# Designing a nanobody against a HutD-family protein

An aspartate on a surface loop brings a negative charge to one patch of a HutD-family protein from Bacteroidales, close to the nonpolar side chains of a valine and an isoleucine. This patch was the site for a designed nanobody of 116 residues. All structures and binding effects described here were computed, and none was measured in a laboratory.

The target sequence, which may be one domain of the protein: MKIIRQEDYPTNAWAGGITREVFIYPESSSLAARNFDVRISSAVIDSTESRFSDFSGYTRYIMPLEGDIRLFIANREIRLKKAHPYKFSGSIPVCSANTPGAIDFNVIARDGTEVEVHIAADGDAFNTDRPAIVFALDNIEVNHTPLRRYDTALLSAPFHLSGGKAAIIRR

The starting nanobody: QVQLVESGGGLVQPRGSLRLSCAASGFTDSIIKMSWYRQAPGKEREMVSTIYRRVYYTNYSDSVKGRFTISRDNAKNTVYLHMNSLKPEDTAVYYCNANTSSGSPWGQGTQVTVSS

Modelled complex:
């Protein structure tokens, strides 16, 4: 099991905030090259409005961690809910509005990649050895190893979650 | 409605050290990030360092990387700038700024003078 502390995430500053790269696979891939299979990120959004970049060939998931975030897709407004990942195609035009300082969580996966994105709670157990990314939503333990809120565990073995919630991404 | 008070400025010799403090009061929960800026005579105000309140991220201008460290004490609503290996070109008025959900207030500044 590998632990990544939030202070160690690669982080890019941009005009409207910062984005932390929680995970990218394969390891040699990058956002700029668009050659990744899975990318997980979390932004602190100082601005109040954004237009999403085109990610044709990818499927996206987004949820708020802090503050309020709304998406505008076609003629619909979607109010995102904490602990409820919202799935959408990376090829569609999306605009967003948010409370200043909102924090989001993003998963971008190449179309055809069989990813599972869901929220796990205290006491949940995962009895497979599929590669898993565990992103802590609270101070939790994964197989009795402590994770602070917003830390990540990477593992390919059965695991048990206690103490709170986490976002689970399996590929 | 966030108010900021800087302190800790003064006269220091080259290669010396100094610690600045910025105490925030009012609606401090609205603070997204706090920054130190500086303004030397005849120059524009420039960013020195930034620290986010609710996540672990700090940033530094190239001119201070490796010499200055920003830190926070959220219990005291205070941000610090630890300045080491000071140079005459670090002479400036240092200002604290907070980015909040409702505005971006400034402190009144504290003078740092590095004598050559």
């Amino acid at each position: 099991m590998k632990i990544i502390r939030q202070e160690d995430y690669p982080t890019n500053a941009w005009a409207g905030g910062i984005t932390r790269e929680v995970f990218i696979y394969p390891e040699s891939s990058s956002l700029a090259a668009r050659n990744f299979d899975v990318r997980i990120s979390s932004a602190v959004i100082d601005s109040t409005e954004s237009r999403f970049s085109d990610f044709s060939g990818y499927t996206r998931y987004i949820m708020p961690l802090e503050g309020d975030i709304r998406l505008f897709i076609a003629n619909r407004e979607i109010r995102l809910k904490k602990a409820h990942p919202y799935k959408f195609s990376g090829s569609i035009p999306v605009c967003s509005a948010n409370t200043p300082g909102a924090i989001d969580f993003n998963v971008i996966a190449r179309d055809g990649t069989e990813v599972e994105v869901h929220i796990a709670a205290d006491g949940d157990a995962f009895n497979t050895d599929r590669p898993a990314i565990v992103f802590a939503l609270d101070n939790i333990e994964v197989n009795h190893t402590p994770l602070r809120r917003y830390d990540t565990a990477l593992l390919s073995a059965p695991f048990h979650l206690s103490g709170g919630k986490a976002a689970i991404i399996r590929r | 409605q966030v108010q900021l008070v800087e302190s800790g400025g003064g006269l220091v010799q080259p290669r010396g050290s100094l610690r600045l403090s910025c105490a925030a009061s009012g609606f401090t929960d609205s603070i997204i990030k706090m920054s130190w800026y500086r303004q030397a005579p005849g120059k524009e105000r420039e960013m020195v360092s930034t620290i986010y309140r609710r996540v672990y991220y700090t940033n530094y201008s190239d001119s201070v990387k490796g010499r200055f460290t920003i830190s926070r004490d959220n219990a005291k609503n205070t941000v610090y700038l630890h300045m080491n290996s000071l140079k005459p070109e670090d002479t400036a008025v240092y200002y604290c700024n907070a980015n909040t959900s409702s505005g971006s207030p400034w402190g009144q500044g504290t003078q740092v003078t590095v004598s050559s």

Residues are numbered sequentially along each chain, not by an antibody scheme. In the starting model, the aspartate, target D46, met K33 of the nanobody's CDR1 and Y52 of its CDR2. The rest of CDR2 reached across the target's strands to a short helix, while CDR1 and CDR3 touched the loop at target P100. At each step, a script mutated the best design so far, called the template, and the variant was compared with it.

Step 1. I32T put a smaller, more polar side chain in CDR1, where isoleucine had packed against target P100 and G101. The mutation was predicted to weaken binding, and the template was unchanged. Threonine still touched G101 but no longer reached P100. In this design, the longer isoleucine probably supplied useful nonpolar contact with the proline ring.

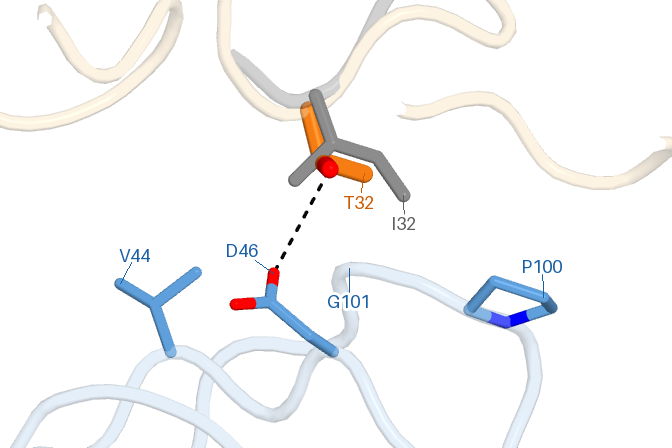
I32T is shown near target V44, D46, P100 and G101, with the old side chain in gray, the new one in orange and the target's residues in blue. Here and below, any dashes link polar atoms that lie close in one sampled model; a bond that most other predictions lack is treated as absent in the text.

Step 2. S101R replaced a small CDR3 serine that rested on target P100 with a long, positively charged arginine. Predicted binding was about the same, so serine stayed. Arginine also lay against P100 and found no new partner. Proline offers no charge to pair with, which may explain why the extra length and charge added nothing.

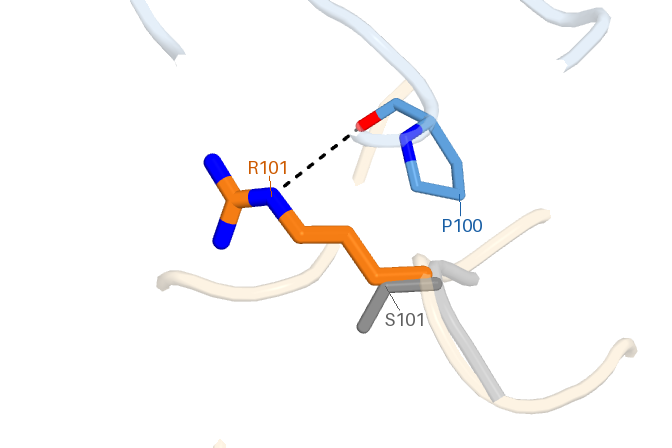
S101R is shown beside target P100.

Step 3. Y57W enlarged the aromatic ring of a CDR2 residue that lay on target T11 and I18. The calculation disfavored the variant, and it was set aside. The model could not place it on the target with confidence, so its contacts are unknown. One possibility is that the double ring of tryptophan fitted this strand surface less well than the single ring of tyrosine.

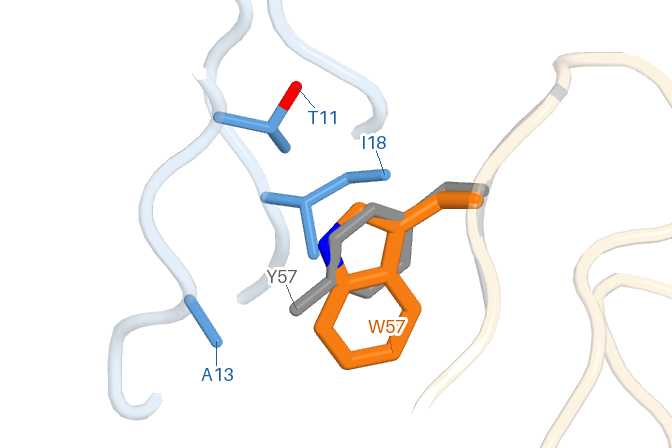
Y57W is shown with target T11, A13 and I18.

Step 4. I32V shortened the isoleucine on target P100 and G101 by one carbon while keeping it nonpolar. This variant was expected to be a weaker binder and was not kept. Like threonine, valine touched only G101, and the backbone hydrogen bond from nanobody Y56 to target Q6 also disappeared. Valine and threonine are similar in shape, so their shared shortfall suggested that reach toward P100 mattered more than polarity in the starting design.

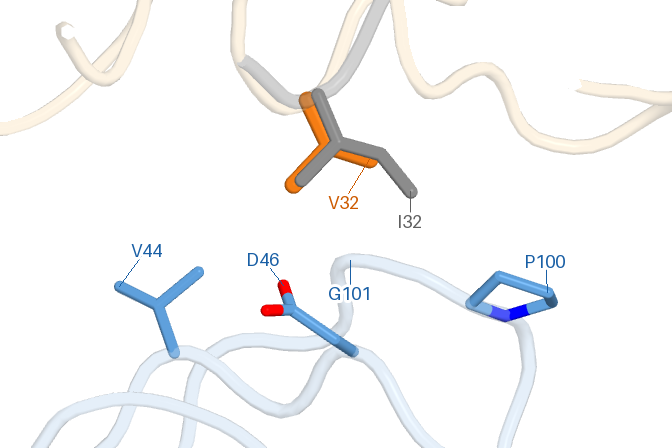
I32V is shown near target V44, D46, P100 and G101.

Step 5. Y57F removed only the hydroxyl from the tyrosine covering target T11 and I18. By the model, the variant was less likely to bind, and tyrosine was retained. Phenylalanine kept both contacts and added target A13, but the backbone hydrogen bond between nanobody Y56 and target Q6 was lost. The ring may have settled differently and shifted the neighboring backbone. Touching more of the target did not guarantee a better result.

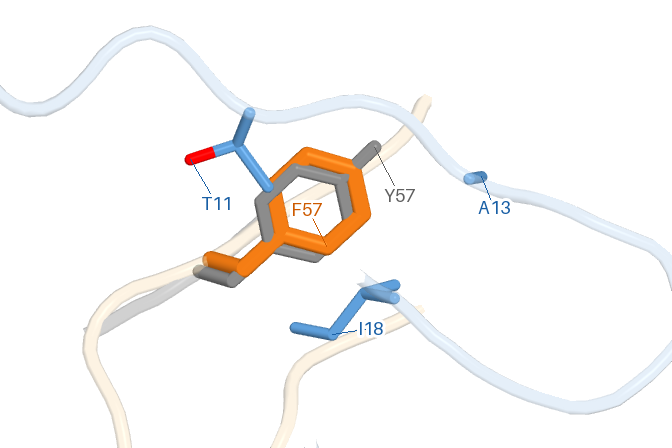
Y57F is shown with target T11, A13 and I18.

Step 6. Y52H/V55S/Y56I changed three CDR2 residues together. Y52 had packed on target I18, V44 and D46 and hydrogen-bonded to D46. V55 had rested on target R20 and V44, and Y56 had lain against target Q6 and E7, with its backbone bonded to Q6. The combination was predicted to weaken binding greatly and was discarded. No reliable pose emerged. Smaller, more polar residues at 52 and 55 may have stripped nonpolar cover from target V44, but the loss could not be assigned to any one mutation.

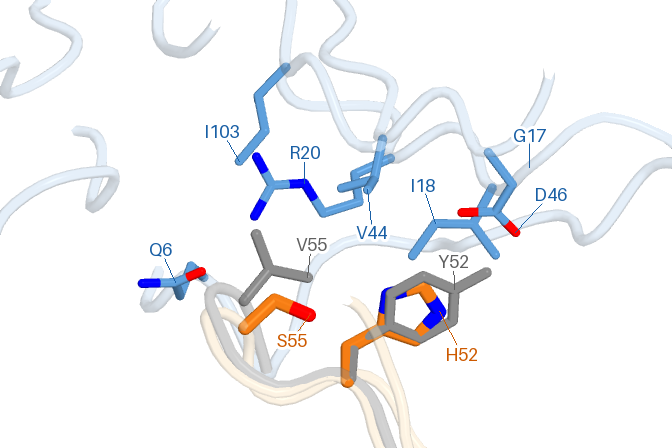
Y52H and V55S are shown with the variant laid onto the earlier design's pose, near target I18, R20, V44 and D46.

Step 7. Y56V/T58R/N99L altered the tyrosine against target Q6 and E7, along with two residues that had no steady contact with the target, T58 in CDR2 and N99 in CDR3. The calculation favored this variant, which became the template. V56 preserved the packing on Q6 and E7 and the hydrogen bond to Q6, a backbone interaction that needs no aromatic ring. R58 made no lasting contact, while L99 now packed against target D46. Leucine may have helped by shielding the polar interactions of that aspartate from water, although the three mutations were not tested separately.

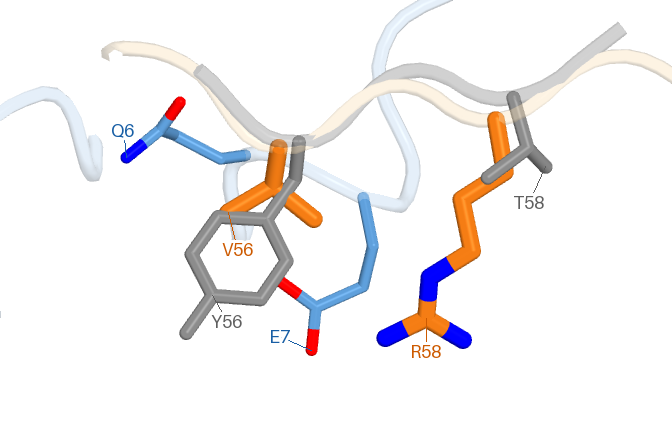
Y56V and T58R are shown with target Q6 and E7.

Step 8. I32L/Y52L/Y57W replaced the residues touching three parts of the target: P100 and G101 under I32, then I18, V44 and D46 under Y52, and T11 and I18 under Y57. The variant was expected to be a far weaker binder, and the template stood. Its position on the target was uncertain. Leucine at 52 had no hydroxyl to offer D46, and Y57W had already been disfavored alone. Both were plausible causes, and I32L could also have contributed.

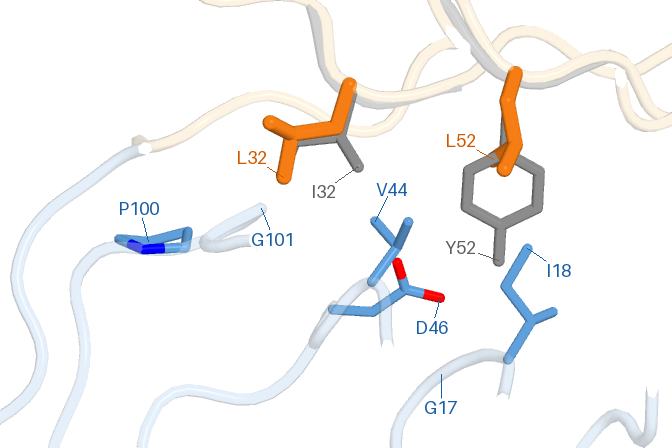
I32L and Y52L are shown with the variant laid onto the earlier design's pose, near target I18, V44, D46, P100 and G101.

Step 9. R53F exchanged a charged CDR2 arginine, which had no steady contact with the target, for an aromatic phenylalanine. The mutation was predicted to strengthen binding and was carried into the template. F53 made no steady contact either, so the contacts did not explain the gain. An effect on the shape of CDR2 was conceivable, since this position sits between two residues that engage the target, Y52 and R54.

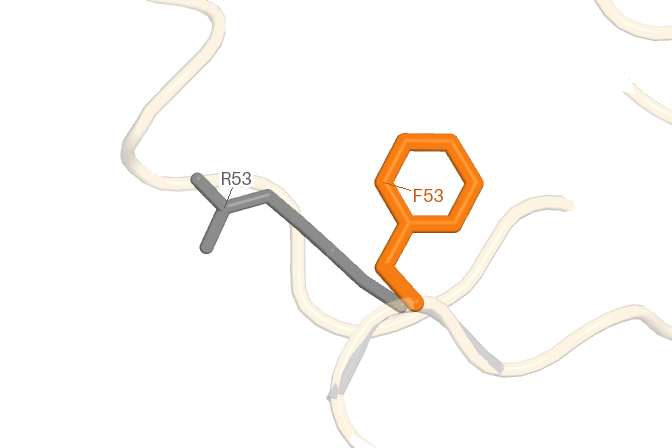
R53F is shown with no target residue close enough to be drawn.

Step 10. V55L lengthened a CDR2 valine that, in the current template, nestled against target R20, V44 and Y150. By the model, the variant was much less likely to bind, so valine remained. The complex could not be modelled with confidence. Both side chains are nonpolar, which pointed to shape as the cause: leucine branches farther from the backbone and may have been too long for the space.

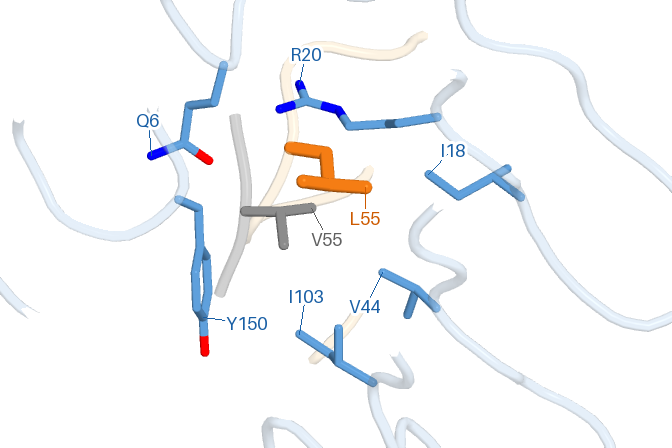
V55L is shown among target R20, V44, I103 and Y150.

Step 11. I32T was tried again, now in a template carrying Y56V/T58R/N99L and R53F, where isoleucine still touched target P100 and G101. This time the variant was expected to be a stronger binder, and it became the template. As in step 1, threonine touched only G101, but nanobody L99 now gained contact with P100. The leucine, absent from the starting design, apparently took over the proline, perhaps because the smaller residue at 32 left it room. The same mutation thus had opposite predicted effects in two backgrounds.

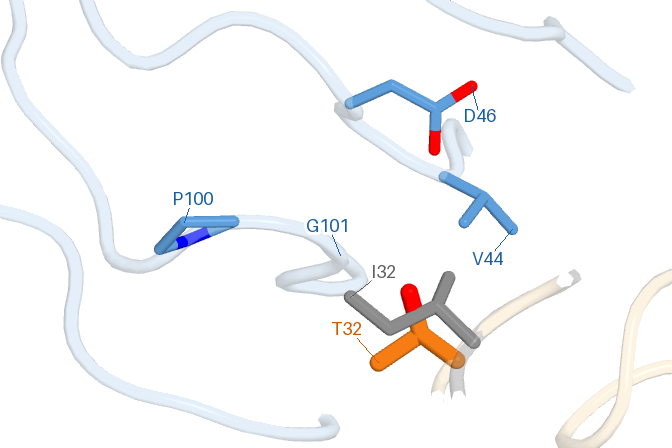
I32T is shown near target V44, D46, P100 and G101.

Step 12. V55L was repeated in the template containing T32, with valine again starting against target R20, V44 and Y150. The calculation strongly disfavored it, and it was dropped. Here a pose was obtained, in which leucine touched R20 and V44 but had lost Y150. That a larger residue reached less of the target suggested a poor fit, in agreement with step 10.

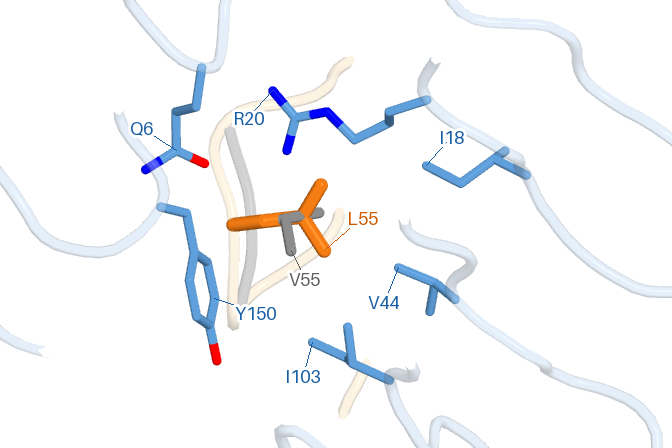
V55L is shown with target R20, V44, I103 and Y150.

Step 13. K33Y put an uncharged aromatic residue in place of the CDR1 lysine that packed against target D46 and formed a salt bridge with it. The change was predicted to weaken binding sharply, and lysine was kept. Tyrosine still touched D46 but could not form the salt bridge. Nanobody Y52 also lost its hydrogen bond and packing with D46, and nanobody L99 came away from target P100. The lysine therefore seemed to support a whole cluster of interactions, which the loss of charge or the bulk of the ring disrupted.

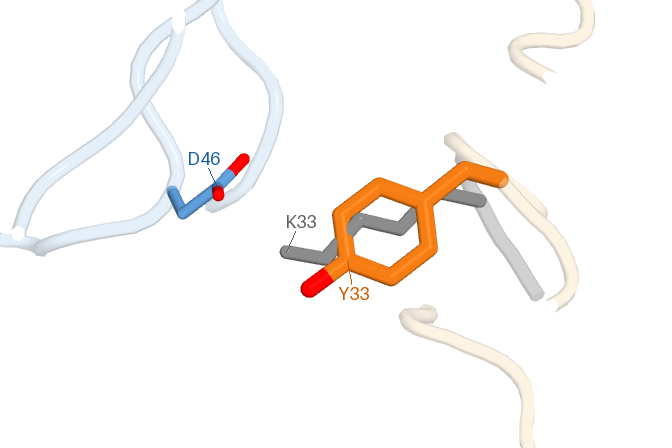
K33Y is shown beside target D46.

Step 14. K33E/Y52F/V55Q changed the lysine paired with target D46, the tyrosine hydrogen-bonded to the same aspartate, and the valine against target R20, V44 and Y150. The result was expected to be a much weaker binder and was not adopted. No dependable pose was found. Glutamate would bring a like charge toward D46, phenylalanine lacks the hydrogen-bonding hydroxyl, and glutamine is longer and more polar than valine. Any of these could have contributed.

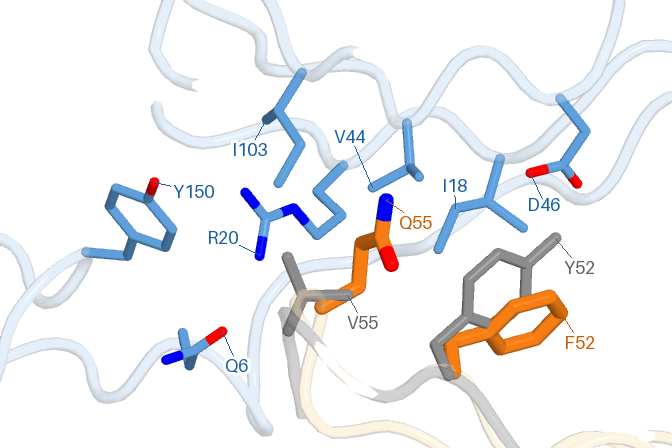
V55Q and Y52F are shown with the variant laid onto the earlier design's pose, near target I18, R20, V44, D46 and Y150.

Step 15. Y57E substituted a flexible, acidic side chain for the ring lying on target T11 and I18. The model rated this variant less likely to bind, leaving the template as it was. Glutamate touched both residues and added a hydrogen bond to T11, while nanobody Y52 lost its packing on target D46. A carboxylate was probably a poor cover for the nonpolar I18. Since tryptophan and phenylalanine had also been disfavored, the position seemed to suit tyrosine's particular combination of a single ring and a polar tip.

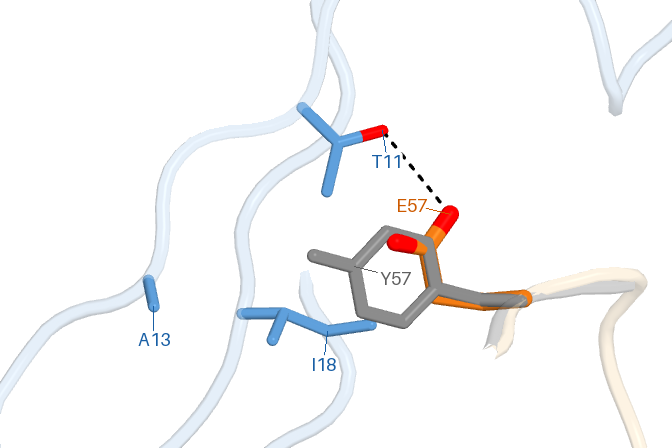
Y57E is shown with target T11, A13 and I18.

Step 16. R54Y removed the positive charge from the CDR2 residue that formed a salt bridge with target E66. The variant was heavily disfavored by the calculation, and arginine was retained. The model gave no trustworthy placement for it. Tyrosine cannot make that ion pair, which suggested that the bridge to E66 helped to anchor the loop.

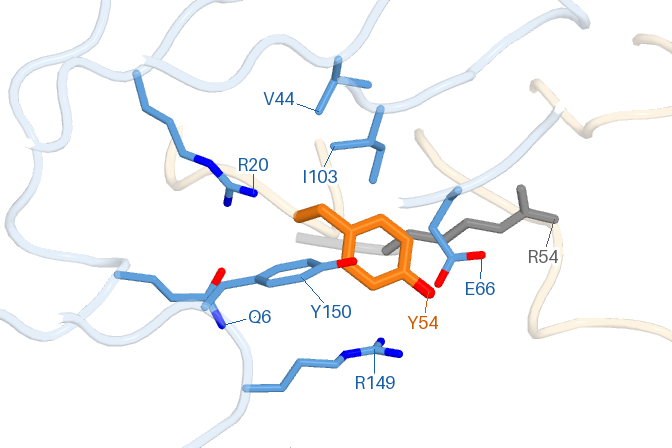
R54Y is shown near target R20, E66, R149 and Y150.

The best design overall was the template from step 11, carrying I32T/R53F/Y56V/T58R/N99L. It was expected to be a far stronger binder than the starting nanobody, and its interface was modelled with confidence.

The final sequence: QVQLVESGGGLVQPRGSLRLSCAASGFTDSITKMSWYRQAPGKEREMVSTIYFRVVYRNYSDSVKGRFTISRDNAKNTVYLHMNSLKPEDTAVYYCNALTSSGSPWGQGTQVTVSS

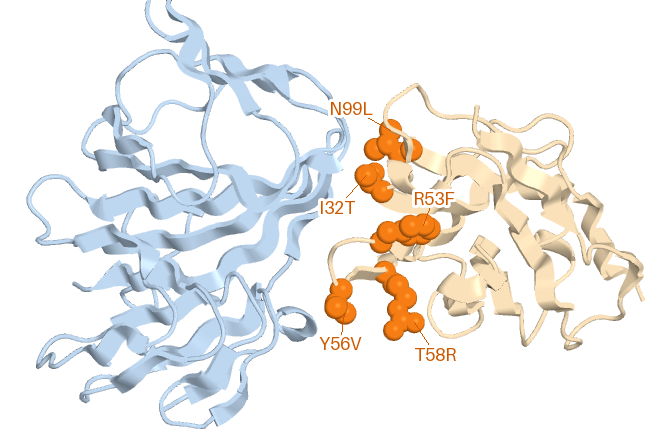
The whole final complex is shown with the target in pale blue, the nanobody in pale orange and the side chains that differ from the start as orange spheres.

For this target, the predictions favored a positive partner for each of two acidic residues: nanobody K33 for target D46, and nanobody R54 for target E66. Between these anchors they favored a compact valine at 55 against target R20, V44 and Y150, and tyrosine at 57 over target T11 and I18. Tyrosine at 52 covered target I18 and V44 and hydrogen-bonded to D46. Every variant that replaced it was strongly disfavored, although it was never changed alone.

Position 56 bonded to target Q6 through its backbone and accepted valine, while position 101 tolerated serine or arginine. Target P100 appeared to need a sizable nonpolar neighbor, either isoleucine at 32 or, in the preferred arrangement, leucine at 99 with threonine at 32. Phenylalanine at 53 was favored without an evident contact. The calculations argued against removing either anchoring charge, lengthening the side chain at 55, replacing the tyrosine at 57, or shortening residue 32 when no other nonpolar side chain could cover the proline.